# Nanobody design review: a putative phage tail protein

The target is a putative tail protein from unclassified Caudoviricetes.

Target sequence: MKSKTITLPQPMMIDGKEQAEITINEPNIAAMQGLEMSGIIRGDITQLMILIPKITEISSADLNKISFANMAALSLGVTGFLG

Starting nanobody, numbered sequentially rather than by an antibody scheme: QVQLVESGGGSVQAGGSLRLSCAASGQTSSIGLMGWFRQAPGKEREGVAALMIRSGITYYADSVKGRFTVSLDNAKNTVYLQMNSLKPEDTALYYCAALGIEGKDKGGEKIPLYWGQGTQVTVSA

In silico complex, binder last:
Amino acid sequence: MKSKTITLPQPMMIDGKEQAEITINEPNIAAMQGLEMSGIIRGDITQLMILIPKITEISSADLNKISFANMAALSLGVTGFLG
Amino acid sequence: QVQLVESGGGSVQAGGSLRLSCAASGQTSSIGLMGWFRQAPGKEREGVAALMIRSGITYYADSVKGRFTVSLDNAKNTVYLQMNSLKPEDTALYYCAALGIEGKDKGGEKIPLYWGQGTQVTVSA
Repeated sequence: MKSKTITLPQPMMIDGKEQAEITINEPNIAAMQGLEMSGIIRGDITQLMILIPKITEISSADLNKISFANMAALSLGVTGFLG
Repeated sequence: QVQLVESGGGSVQAGGSLRLSCAASGQTSSIGLMGWFRQAPGKEREGVAALMIRSGITYYADSVKGRFTVSLDNAKNTVYLQMNSLKPEDTALYYCAALGIEGKDKGGEKIPLYWGQGTQVTVSA
């Protein structure tokens, strides 16, 4: 299973620890359940909020606090797997 | 490697406008996202605006929505930040940042993040 590590533009809290490097795993069919590839590719925030906790170390709770710059970086990383 | 050079900073009175430029050079075909960040004295660096290179999708901090516009001249590999209706609280050192795209088929790959040196914007009351 492929993965990649991105450096977020702004460090964020993950389980009470500040970190800037996030590992993104390639989404499989189970991770995409209930989601649309086209929605993820165009940056649909609702769908990204569902997908990202399934394929990274970021919990849903921590993701709710994310800056837009970090969300854009995660979206770029995820979209790279889907192309 | 990618190099980023900002320009266009300066001093302006509140209500004024400035346009920042960020020219990218080097391996620019690997850039997937470009954005603007700022750091005011005594504050943490914060995101201002970002643009997805392929899709054209833009993002803005709430504090600048409706006043700032990020845009791209793809032929020049240059991202702009048009700043209108400037306020004293917009005073900061503004940085350009670029995030690369993943190369094909590699596991464990780190996607590089590049920063420019910054350009000062000062808004007086």

All structures and outcomes here are computed predictions, not measurements, and real binding may differ.

## Candidate 1: I111R

In the binder's CDR3, I111 rests against target K4 and I6 and pairs its backbone with target T5. Substituting arginine is predicted to be deleterious, so the starting design remains the running best. No reliable pose emerges, perhaps because a positive charge suits neither the nearby lysine nor nonpolar I6.

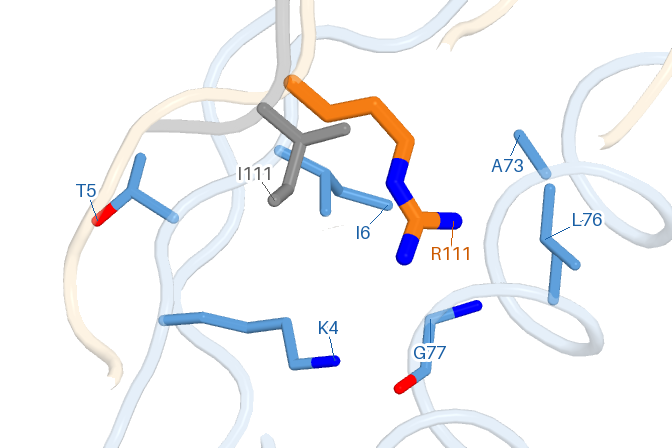
I111R near target K4, T5 and I6, with the old side chain gray, the new one orange and target residues blue. The close-ups each come from a single predicted structure, whose polar contacts are dashed; only those that persist from model to model count as bonds in the text.

## Candidate 2: K110R

Binder K110, also in CDR3, lies against target T5 and forms a salt bridge with target E21. Arginine is predicted to diminish binding and is not kept. The binder's placement becomes uncertain despite the conserved charge, leaving no contacts to explain why.

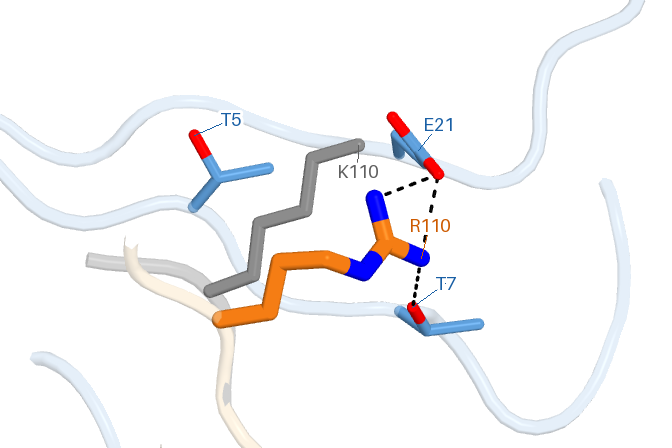
K110R beside target T5, T7 and E21.

## Candidate 3: Y59L

Leucine replaces the CDR2 tyrosine that touches F68 and A72 on a target helix. The predicted effect is deleterious, and tyrosine stays. The complex is poorly defined; a branched side chain may cover this nonpolar patch less well than a flat ring.

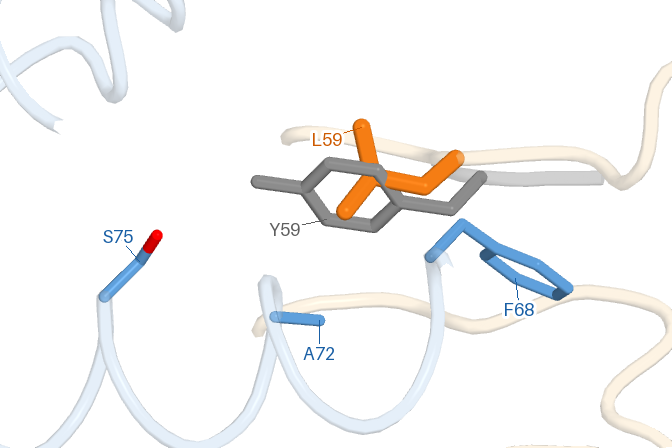
Y59L with target F68, A72 and S75.

## Candidate 4: G107T, G108H and K110R

In CDR3, G107 grazes target S3, G108 pairs its backbone with S3, and K110 contacts target T5 and E21. Together, the substitutions are predicted to boost binding, and this candidate becomes the running best.

Binder T107 and E109 now make backbone hydrogen bonds to S3. H108 hydrogen-bonds to S3 and T5 and leans on target K4, while R110 keeps the salt bridge. Replacing flexible glycines may steady the loop along the target strand. Since K110R alone is unfavorable, the gain probably involves the other substitutions, though neither is isolated.

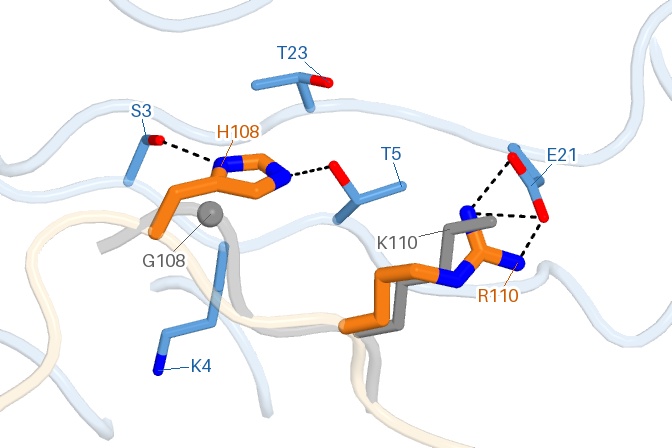
G108H and K110R with target S3, K4, T5 and E21.

## Candidate 5: Y59F

This substitution removes the hydroxyl from binder Y59, which sits on target F68 and A72. It is predicted to be neutral, so the running best stands. Phenylalanine keeps both contacts, suggesting that the ring matters more than the hydroxyl in this pose.

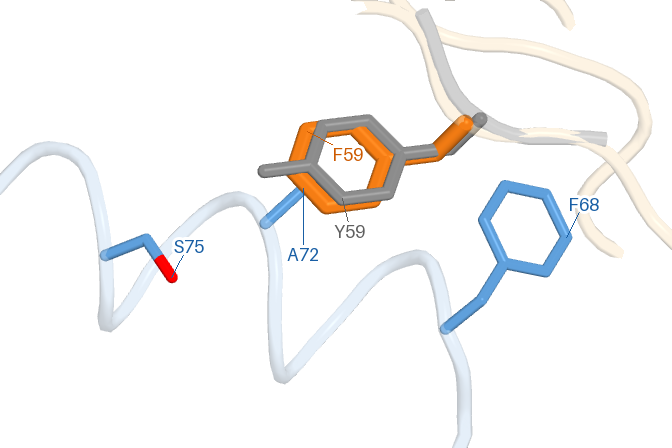
Y59F beside target F68, A72 and S75.

## Candidate 6: I101V, H108Y and R110E

Within CDR3, I101 brushes target L76, H108 engages target S3, K4 and T5, and R110 pairs with target E21. The combination is predicted to diminish binding sharply and is dropped. It yields no dependable pose. Repulsion between the new glutamate and E21 is plausible, but the substitutions' effects cannot be separated.

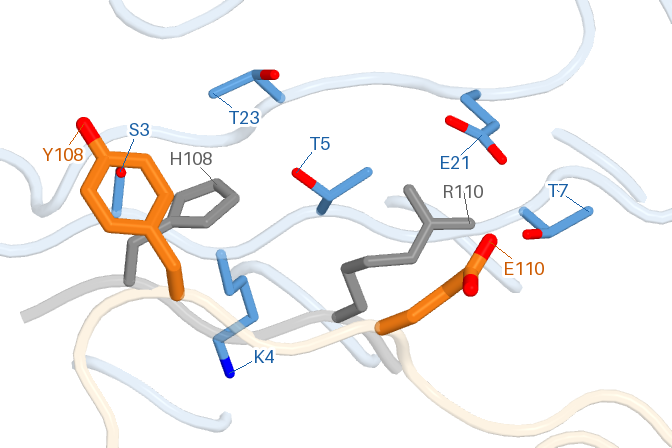
H108Y and R110E near target S3, K4, T5 and E21.

## Candidate 7: I57W

I57 in CDR2 touches target R42. Tryptophan here is predicted to be strongly deleterious, leaving the running best unchanged. The model cannot place this binder with confidence, possibly because the bulky indole does not fit the current binding geometry.

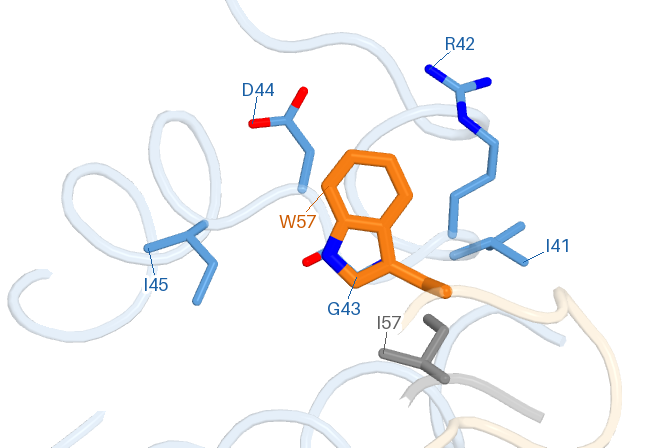
I57W near target R42, G43 and D44.

## Candidate 8: L33K, Y59R and E109T

Binder L33, in CDR1, contacts target A72 and A73; Y59 covers target F68 and A72; and E109 pairs its backbone with target S3 and T5. Predicted binding is greatly diminished, and none of the substitutions is kept. No clear pose results. Placing positive charges against a nonpolar helix face is a likely cost, although E109T may contribute.

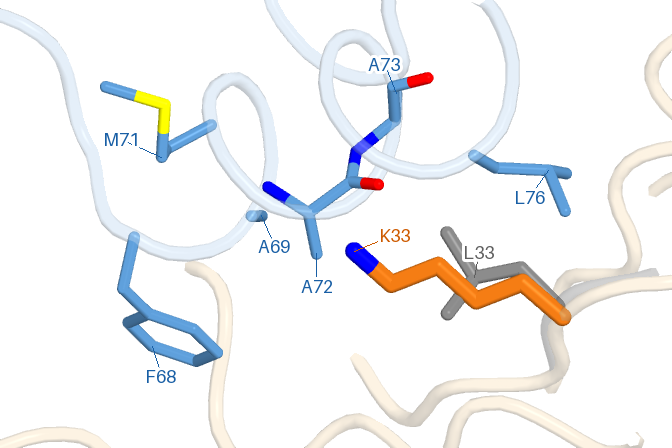
L33K laid onto the earlier pose, near target F68, A72 and A73.

## Candidate 9: E102Y, R110E and I111D

CDR3 residues E102 and R110 form salt bridges with target K4 and E21, respectively, while I111 lies along target K4 to I6. This set is predicted to be highly deleterious and is discarded. Its pose is unresolved. Lost charge pairing and a carboxylate at a hydrophobic contact could each be responsible.

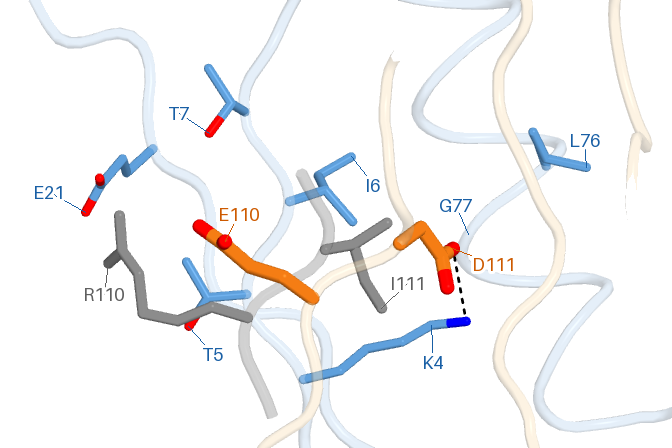
I111D and R110E with target K4, I6 and E21.

## Candidate 10: P112S

P112 in CDR3 has no consistent contact with the target. Serine is predicted to be beneficial and joins the running best.

S112 makes no steady contact either, but the pose shifts. Binder F37 and A50 now meet target F68, and binder S55 hydrogen-bonds to the backbone of target R42. F37 leaves target P9 and Q10, and binder L33 leaves target A73. CDR3 also slides along the target strand toward T7. Releasing proline's backbone constraint may let the loop, and with it the whole nanobody, settle differently.

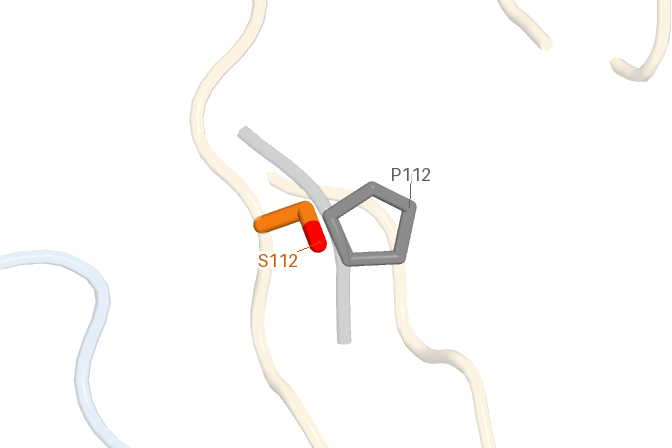
P112S with the old binder laid onto the new pose and no target residue close enough to draw.

## Candidate 11: E109Y

Binder E109 now lies against target K4, forms a salt bridge with it, and pairs its backbone with target T5 and T7. Tyrosine is predicted to diminish binding severely, so glutamate stays. No convincing complex forms. Losing the negative charge, or adding bulk, may unsettle the strand pairing.

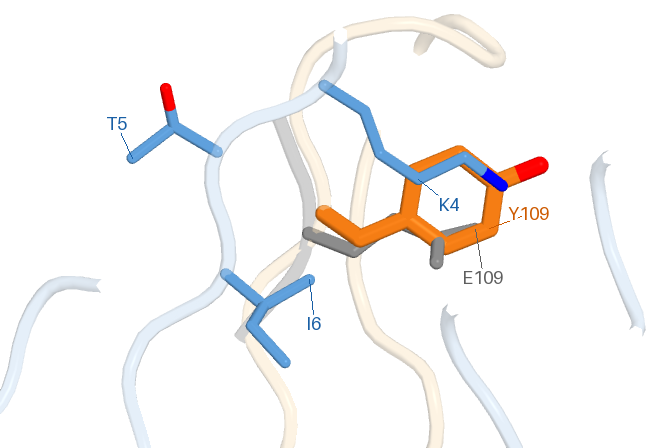
E109Y beside target K4, T5 and I6.

## Candidate 12: Y59M

In the running best, binder Y59 touches target I45 and hydrogen-bonds to the backbone of target G43. Methionine is predicted to be deleterious and is not adopted.

M59 contacts target F68 and A72 instead, and the pose moves. Binder F37 returns to target P9 and Q10, and binder R45 hydrogen-bonds to Q10, while the F37, A50 and S55 contacts gained with P112S disappear. Tyrosine's ring or hydroxyl may help hold the newer arrangement.

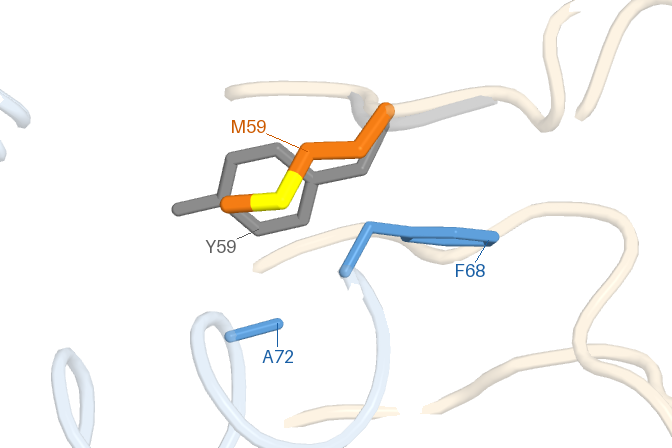
Y59M near target F68 and A72, with the old binder laid onto the new pose.

## Candidate 13: L99R

L99 in CDR3 nestles against A72, A73 and L76 on the target helix. With arginine, the predicted effect is strongly deleterious, and leucine is retained. The binder has no trustworthy placement, probably because this nonpolar patch cannot compensate for burying a charge.

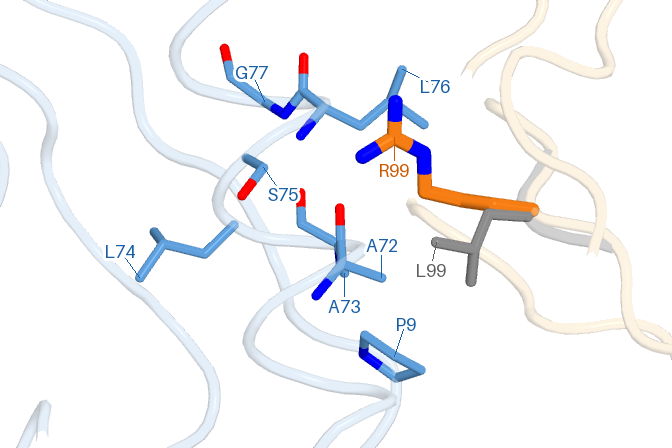
L99R laid onto the earlier pose, near target A72, A73 and L76.

## Candidate 14: L99F

Phenylalanine replaces the same leucine over target A72, A73 and L76. It is predicted to diminish binding, so the running best holds.

F99 keeps A73 and L76 but trades A72 for target P9. The pose shifts, restoring some earlier contacts, including binder Y59 with target F68, and losing those that binder F37, A50 and S55 gain with P112S. Size and shape appear to matter here alongside hydrophobicity.

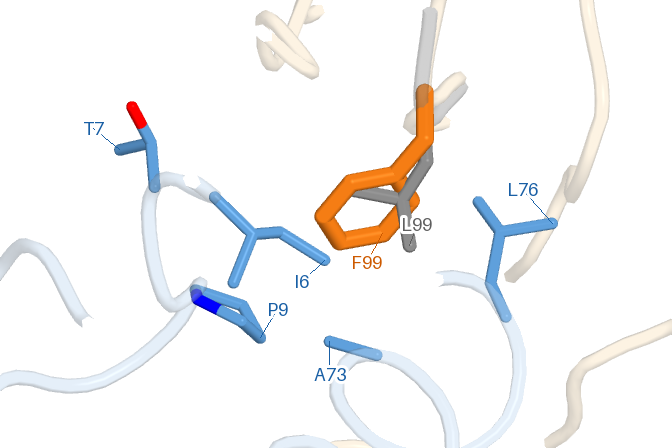
L99F near target P9, A73 and L76, with the old binder laid onto the new pose.

## Candidate 15: I57W

Binder I57 now touches both R42 and G43 on the target. Tryptophan is predicted to boost binding, making this the running best.

W57 keeps those contacts, reaches target D44 and hydrogen-bonds to the G43 backbone. Only P112S distinguishes this candidate from candidate 7, so the shifted pose probably gives the indole room to lie along the target loop.

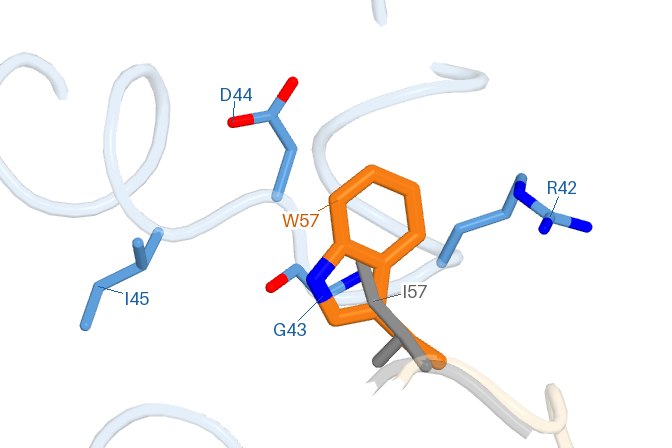
I57W with target R42, G43, D44 and I45.

## Candidate 16: R110V

Binder R110 now rests on target T7, without its earlier salt bridge. Valine is predicted to be neutral, and arginine is carried forward. V110 also touches T7, suggesting that this position no longer needs a charge.

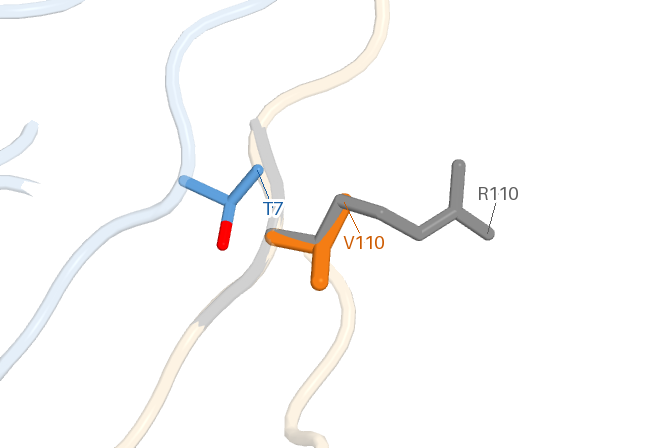
R110V beside target T7.

## Final design

Candidate 15 is the best overall. It carries I57W, G107T, G108H, K110R and P112S, which together are predicted to boost binding greatly over the start, with a confidently modelled interface.

Final sequence: QVQLVESGGGSVQAGGSLRLSCAASGQTSSIGLMGWFRQAPGKEREGVAALMIRSGWTYYADSVKGRFTVSLDNAKNTVYLQMNSLKPEDTALYYCAALGIEGKDKTHERISLYWGQGTQVTVSA

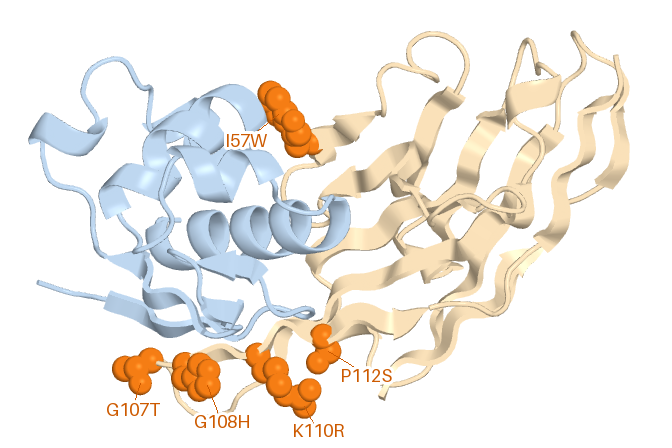
The final complex, with the target pale blue, the binder pale orange and side chains that differ from the start as orange spheres.

## What this target wants from a binder

The predictions favor a CDR3 that runs along the target's K4 to T7 strand, with backbone hydrogen bonds from binder T107, E109 and I111. The preferred design has histidine at 108 hydrogen-bonding to target T7, glutamate at 109 opposite target K4, and hydrophobic isoleucine at 111 against target I6, P9 and A73. Binder position 110 accepts arginine or valine in the final pose.

On the target helix from F68 to L76, the modelled interface relies on nonpolar binder residues L33, F37, A50, M52, L99 and I101, with leucine preferred over phenylalanine at 99. Target R42 to I45 is met by binder S55, W57 and Y59. An aromatic ring at 59 fares better than leucine or methionine, and tryptophan at 57 is favored only once serine replaces proline at 112.

The predictions argue against arginine at binder positions 99 and 111 and tyrosine at 109. Positive charges at 33 and 59 and negative charges at 110 and 111 are also suspect, though seen only in combinations. Because these preferences can depend on the pose, a rejected substitution deserves another look whenever the binder shifts.